# Fitting a nanobody to the strands and loops of a ChsH2 OB-fold protein

A surface that mixes hydrophobic side chains with exposed backbone and scattered charges poses a chemical problem: a binder must cover the greasy parts without leaving polar groups buried and unpaired. Here that surface belonged to a ChsH2 C-terminal OB-fold domain-containing protein from Leptospiraceae, and the binder was a nanobody. All structures were computed, so every effect on binding is a prediction rather than a measurement.

Target sequence: MNTSGELGRTIPAVKCKDCGTPHPKGIAACPACGSMNLEDYEARGTGAIYTYSVNTFVPMGKHKARAPYCMAVVETDDKMRITAIVEMPDANTAKIGDKVQFKAYEDKLTPIFERV

Starting nanobody: QVQLVESGGGSVQAGGSLRLSCAASGYTSAISITGWFRQAPGKEREGVAALRRSDGSTYYADSVKGRFTVSLDNAKNTVYLQMNSLKPEDTALYYCAAGFYDYYFFDPALLYQYWGQGTQVTVSA

Structure prediction before any mutation:
Amino acid sequence: MNTSGELGRTIPAVKCKDCGTPHPKGIAACPACGSMNLEDYEARGTGAIYTYSVNTFVPMGKHKARAPYCMAVVETDDKMRITAIVEMPDANTAKIGDKVQFKAYEDKLTPIFERV
Amino acid sequence: QVQLVESGGGSVQAGGSLRLSCAASGYTSAISITGWFRQAPGKEREGVAALRRSDGSTYYADSVKGRFTVSLDNAKNTVYLQMNSLKPEDTALYYCAAGFYDYYFFDPALLYQYWGQGTQVTVSA
């Protein structure tokens, strides 16, 4: 499942067999068309920040101690959109279009990218 | 492709209870997580509670833990937020949100792709 040892080249994901749209793991049905017909897919591990927020106060969840951190929708080079933590030295410097690469799934569920 | 409608907000005195409902329609089988958020005037929107659909796990902000309970009625595609022992600081516009992805990272609004219009909760001293 996790490809962190491959320098962030691919992301374990799924692709909808009916509409062809790639998606992160952890879904029961394709958000684009509603199909449950999903196959394993290795998505591109490089991309850019599509939109983001810097979370300075986080009242719940196991990641609240990480604040401040950047949560972003990343668009991979093969056009998968994935919501992830994007690691960078100062989360307040995040901007749309920052180039990123996949690092790992933390706890086998949370996608982590890093800014390059 | 998912619509969320909240209901059940209103005014109550401190110590009272309210139950919020979040009815979902559309591609509801794609929903992996439902969350409740709130925004008080002049404050940032904050996560309150969340429910993971796959295993029924629930998560709560520390400020509401022990007082609020989130639950799911699969037959009605409706998530509830039972709010007990309400305090004036619980006064806010409460939003239901739904996400496609099954992460253990429930706070940030970017995890959620669909949002309701919100329902007002007002707690008087």

Numbering runs sequentially along each chain and follows no antibody scheme. Mutations were always in the nanobody, and each variant was compared with its parent, the best design up to that point.

## CDR3 and CDR1 against the strands and loops

Pro108→Phe replaced a CDR3 proline that rested on the target's strand residues Asn55 and Met71. The variant ranked worse and was dropped. It could not be placed reliably on the target, perhaps because the site needed proline's compact shape or its restraint on the backbone.

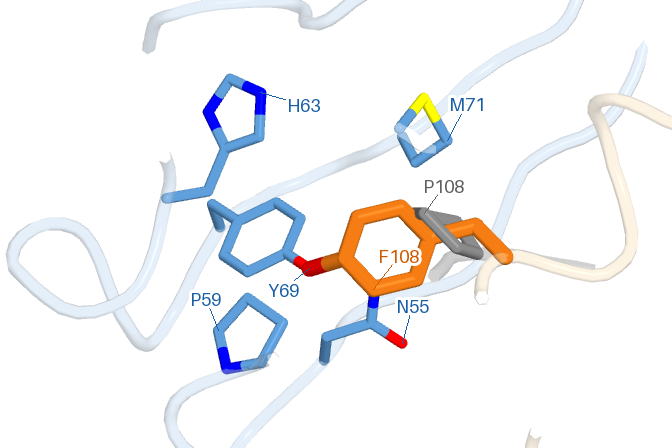
Pro108→Phe is shown near target Asn55, Tyr69 and Met71, with the old side chain gray, the new one orange and target residues blue. Here and below, any dashes link polar atoms that lie close in one sampled model; some don't hold up in repeat predictions, and the text doesn't count them.

Tyr27→Met/Phe100→Met exchanged two rings for flexible chains. In CDR1, Tyr27 had covered target Cys33 and Gly34 and hydrogen-bonded to the Cys33 backbone, while Phe100 in CDR3 lay against target Pro31. The pair was expected to hurt. No dependable complex emerged, and either lost ring could have been responsible.

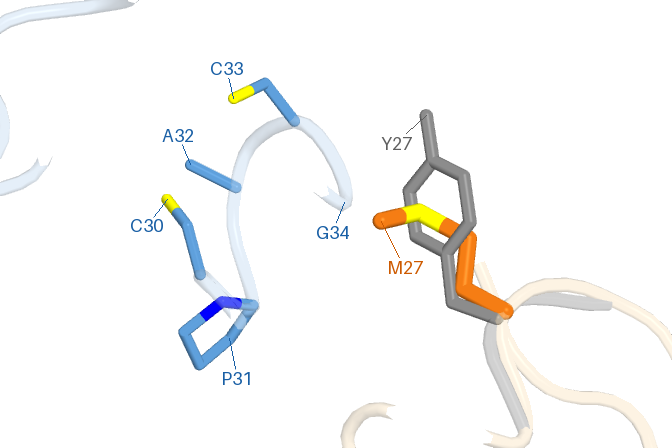
Tyr27→Met is overlaid on the parent's pose beside target Cys33 and Gly34.

Phe100→Leu/Pro108→Ile/Leu110→His altered the same phenylalanine and proline, plus a leucine that touched target Tyr52, Ser53, Met71 and Ala72 and bonded through its backbone to Thr83. The modelled interaction got weaker. The binding mode was uncertain, though a polar histidine plausibly suited that largely hydrophobic patch poorly.

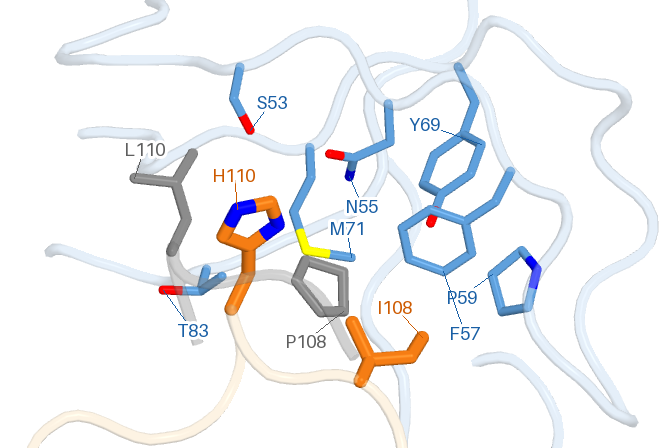
Leu110→His and Pro108→Ile appear with target Ser53, Asn55, Met71 and Thr83.

Phe106→Leu changed a CDR3 residue that only grazed target Met60. It was predicted to destabilize the complex, and the starting design stayed the parent. No clear placement resulted. So slight a contact does not explain the loss, but the ring may have supported the loop's own fold.

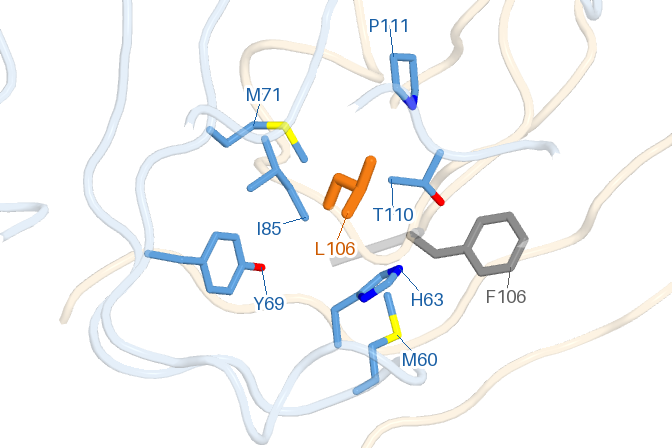
Phe106→Leu is overlaid on the parent's pose near target Met60, His63 and Tyr69.

## Around the target's Lys62 and His63

Tyr104→Asp/Asp107→Glu changed two CDR3 positions. Tyr104 had leaned on target Lys62 and Leu109, while the nanobody's Asp107 touched target Val58 and Met60 and hydrogen-bonded to the Met60 backbone. This variant ranked better and became the parent.

Asp104 formed a salt bridge with target Lys62 and a hydrogen bond to Thr110, despite sitting near the target's own Asp107. The longer Glu107 reached target Tyr69 with a hydrogen bond. Charge pairing, added reach or both may have produced the gain.

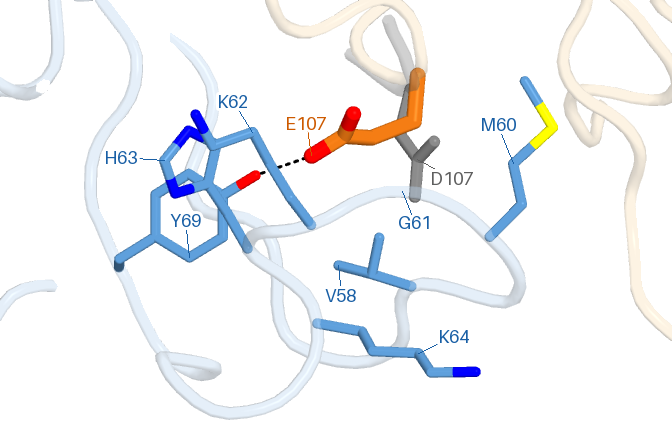
The nanobody's Asp107→Glu is shown with target Val58, Met60 and Tyr69.

Phe105→Leu trimmed a CDR3 ring lodged among target Lys62, His63, Met71 and Thr110. It was expected to enhance affinity and was kept. Leucine settled against target His63 and Ile85, and the nanobody's Leu111 picked up target Met71, although Asp104 lost its bond to Thr110. A smaller hydrophobic group probably let the loop seat more comfortably.

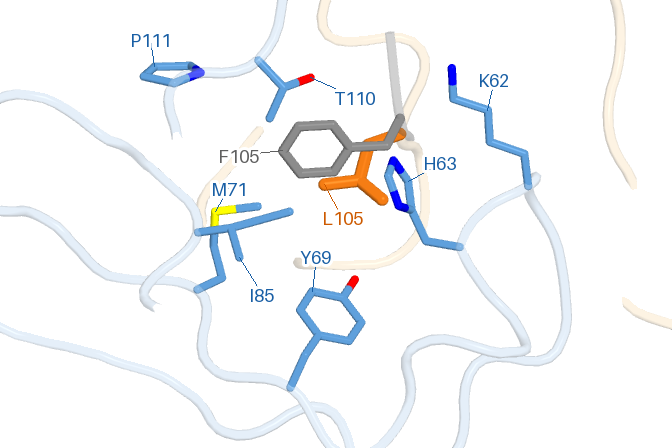
Phe105→Leu sits among target Lys62, His63, Met71 and Ile85.

## The flanks of CDR3 and the target's Pro24–Pro31 loop

Tyr101→Ile/Phe106→Leu removed a CDR3 tyrosine lying on target Pro24, Ile27 and Thr83, together with the ring near target Met60. The variant ranked far worse. Ile101 retained Pro24 and Ile27 but no longer reached Thr83. Since Phe106→Leu had already been unfavorable alone, the loss could not be assigned to position 101.

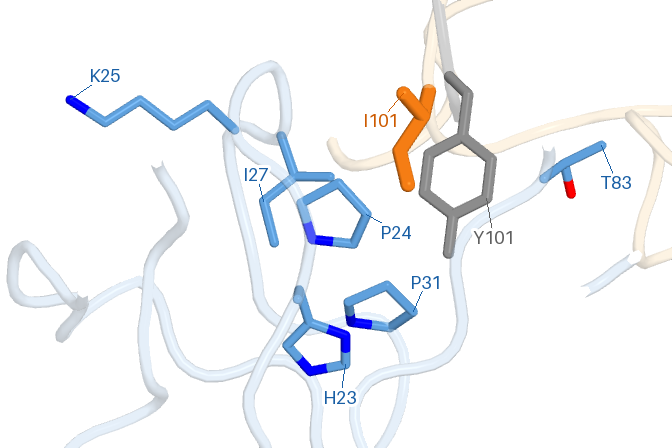
Tyr101→Ile faces target Pro24, Ile27 and Thr83.

Gln113→Asn shortened a CDR3 side chain that had no persistent contact with the target. The modelled interaction got much weaker. Asparagine made no lasting contact either, so the contacts leave this result unexplained.

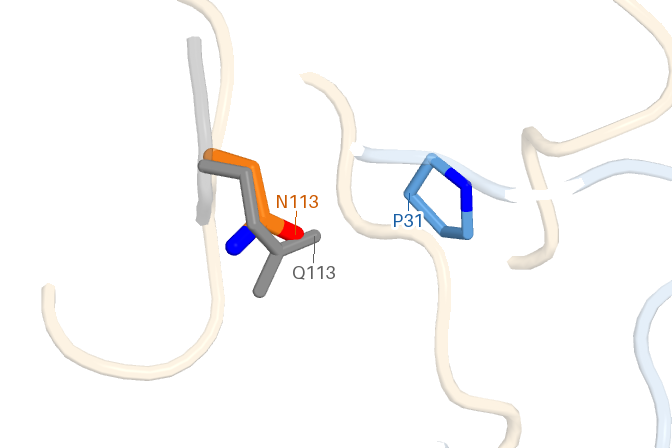
Gln113→Asn is shown near target Pro31.

Phe100→Thr/Glu107→Tyr replaced the ring on target Pro31 and the acid lying along target Val58 and Met60. Together they were expected to reduce affinity sharply. Thr100 still met Pro31, but Tyr107 only brushed target Met60 and Tyr69, and the nanobody's framework Asp62 lost its salt bridge to target Lys64. The bulky tyrosine may have loosened that edge of the interface.

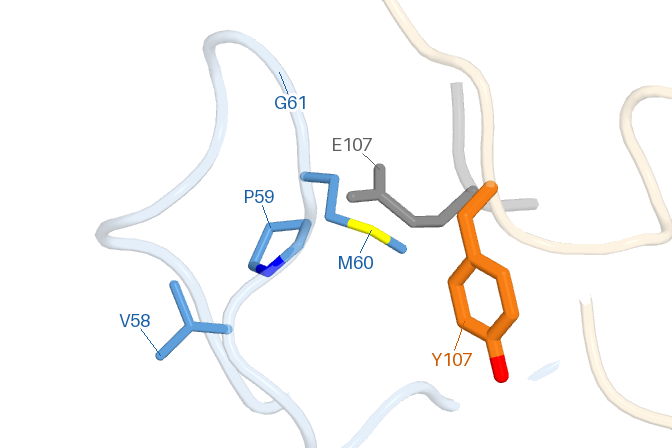
Glu107→Tyr lies beside target Val58, Pro59 and Met60.

Phe100→Leu/Gln113→Arg swapped that same ring for a branched chain and put a positive charge at a position with no steady target partner. This was predicted to destabilize the complex severely, leaving the parent unchanged. Without a trustworthy model of the complex, the effects of the lost ring and the added charge could not be separated.

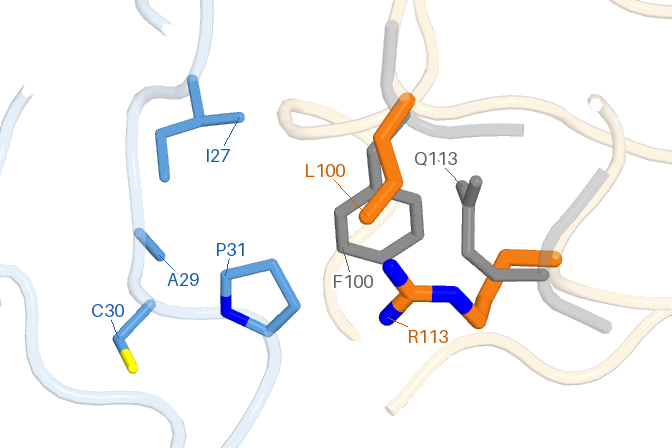
Phe100→Leu and Gln113→Arg appear with target Ile27, Ala29, Cys30 and Pro31.

## The hydrophobic surface around the target's Met71

Ala30→Gly/Gly99→Thr/Leu105→Val spanned two loops. Ala30 in CDR1 had skimmed target Ala29, Gly99 in CDR3 had no regular contact, and Leu105 rested on target His63 and Ile85. The combination was predicted to stabilize the complex, and all three mutations were carried forward.

Gly30 and Thr99 added no direct contacts, and Val105 sat only lightly against target His63, Tyr69, Met71 and Ile85. Elsewhere, the nanobody's Tyr59 gained target Met60 and its Phe100 gained target Ala29. This suggested a change in how the loops seated, which no single mutation could be credited with.

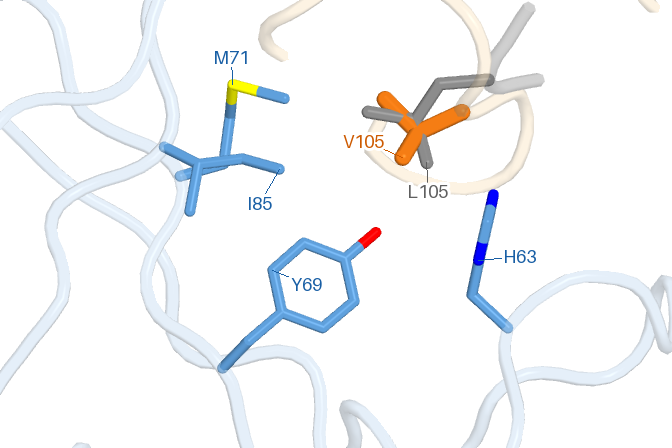
Leu105→Val is surrounded by target His63, Tyr69, Met71 and Ile85.

Leu110→Met changed the side chain covering target Tyr52, Met71, Ala72 and Val73. It ranked worse and was set aside. Methionine kept most of those neighbors but traded Val73 for Thr83, and the nanobody's Tyr59 came away from target Met60. Branched leucine probably matched this patch better than a flexible chain.

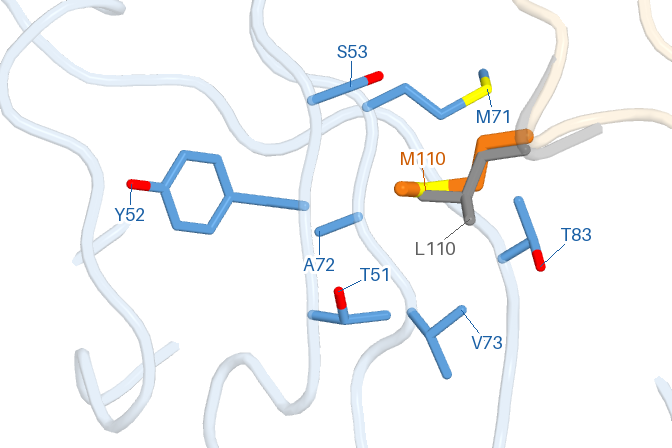
Leu110→Met lies over target Tyr52, Met71, Ala72, Val73 and Thr83.

## Hydrogen bonds at the target's Thr83 and Tyr69

Tyr103→Ser cut back a CDR3 residue that contacted target Pro24, Thr83, Thr110 and Pro111 and hydrogen-bonded to the Thr83 backbone. It was expected to hurt badly, and no convincing complex was found. Serine kept a hydroxyl but presumably could neither fill the space nor reach that backbone.

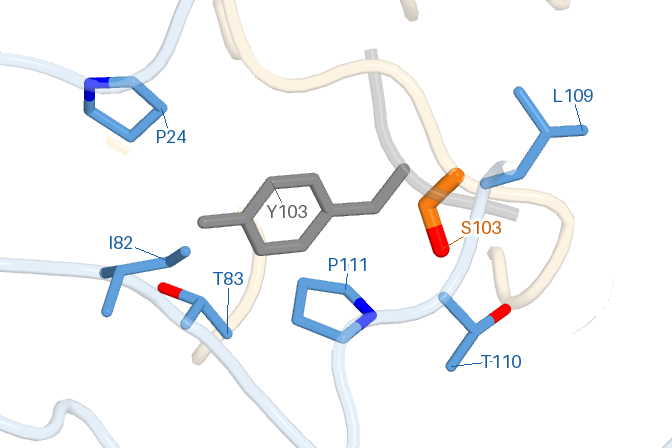
Tyr103→Ser is shown among target Pro24, Thr83, Thr110 and Pro111.

Glu107→Ile replaced an acid that ran along target Val58 and Pro59 and hydrogen-bonded to Tyr69. The modelled interaction became far weaker, with no well-defined arrangement of the partners. Isoleucine's side chain cannot accept a hydrogen bond, which suggested that hydrophobic contact alone was insufficient here.

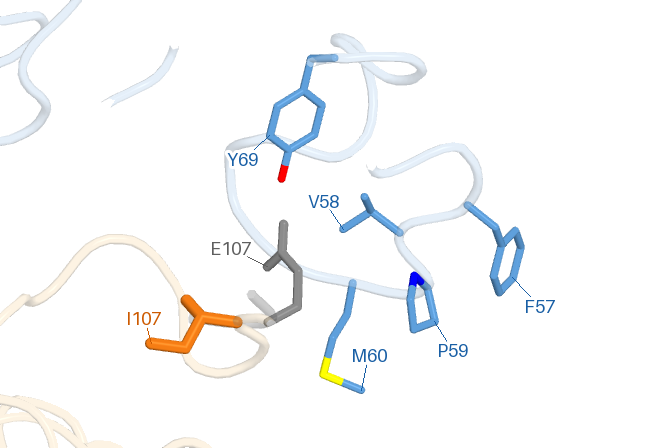
Glu107→Ile appears beside target Val58, Pro59 and Tyr69.

Ser29→Lys/Phe100→Ile/Glu107→Val altered that glutamate, a CDR1 serine just reaching target Ala28, and the ring now spanning target Ala29, Cys30 and Pro31. It ranked far worse and gave no reliable placement. Losing the carboxylate was a plausible cause, given the preceding variant, though the other mutations may have contributed.

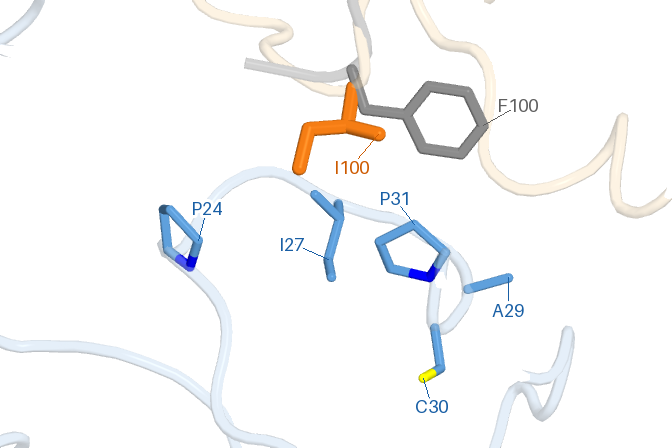
Phe100→Ile faces target Ala29, Cys30 and Pro31.

Phe100→Ile/Tyr103→Asn replaced both the ring over target Pro31 and the tyrosine bonded to target Thr83. The pair was expected to reduce affinity greatly. Its new contacts could not be established, but asparagine, like serine, was probably too short to stand in for Tyr103.

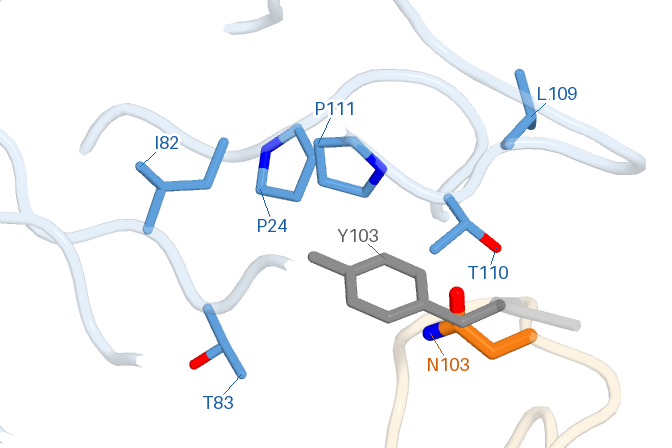
Tyr103→Asn is overlaid on the parent's pose near target Pro24, Thr83 and Pro111.

## CDR3 beside the target's His63 and Pro24

Val105→Ala/Phe106→Leu shrank two lightly engaged residues, the valine near target His63, Tyr69, Met71 and Ile85 and the ring near Met60. The variant was predicted to destabilize the complex strongly. Ala105 touched His63, but the nanobody's Tyr103 lost target Pro24 and Thr110, and Glu107 stopped packing against target Tyr69. Removing so much bulk may have distorted CDR3, although alanine's share was not isolated.

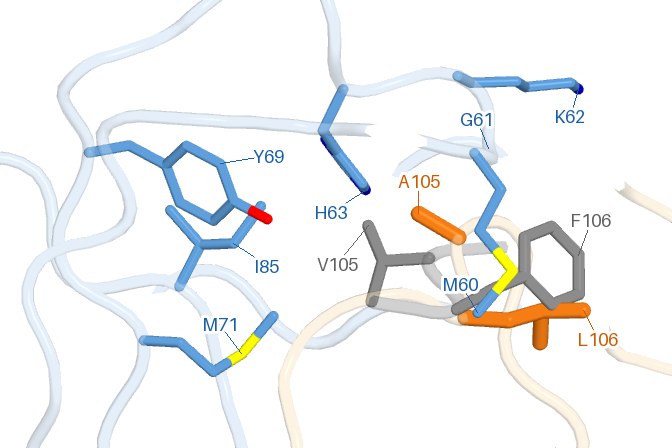
Val105→Ala and Phe106→Leu appear with target Met60, His63, Tyr69, Met71 and Ile85.

Tyr101→Ile, now made alone, replaced the ring resting on target Pro24 and Ile27. It ranked far worse, and the nanobody could not be positioned with confidence. The mutation was therefore unfavorable even with Phe106 intact, probably because a broad, flat ring covered this loop better than a branched chain.

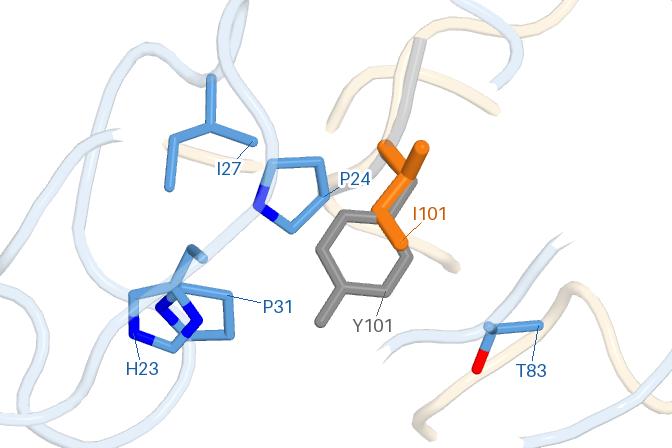
Tyr101→Ile is overlaid on the parent's pose beside target His23, Pro24 and Ile27.

## The interface as a whole

The best design carried Ala30→Gly/Gly99→Thr/Tyr104→Asp/Phe105→Val/Asp107→Glu. It ranked far better than the start, and its interface was predicted with confidence.

Final nanobody: QVQLVESGGGSVQAGGSLRLSCAASGYTSGISITGWFRQAPGKEREGVAALRRSDGSTYYADSVKGRFTVSLDNAKNTVYLQMNSLKPEDTALYYCAATFYDYDVFEPALLYQYWGQGTQVTVSA

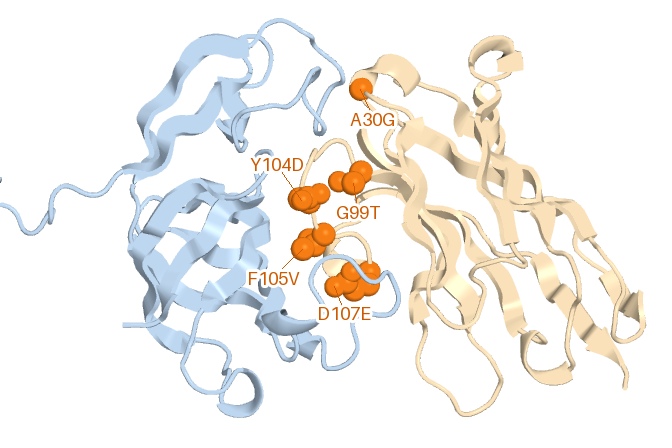
The whole complex is shown with the target pale blue, the nanobody pale orange and the side chains that differ from the start as orange spheres.

The predictions favored an interface carried mainly by CDR3. Aromatic Phe100 and Tyr101 covered the target's Pro24–Pro31 loop, while Tyr103 combined packing with a bond to the target's Thr83 backbone. Compact Pro108 and branched Leu110 suited the strands around target Met71. Acids, introduced together, were favored at 104 and 107, facing target Lys62 and Tyr69, with a modest aliphatic residue at 105. Outside CDR3, Tyr27 held target Cys33, Tyr59 met target Met60, and Asp62 paired with target Lys64.

The predictions argued against removing the rings at 101 and 103, putting hydrophobic residues at 107, enlarging Pro108 or replacing Leu110. Every variant lacking Phe100 also fared worse, though none changed it alone. They likewise favored keeping Phe106 and Gln113, where even conservative mutations were expected to reduce affinity despite little direct contact with the target.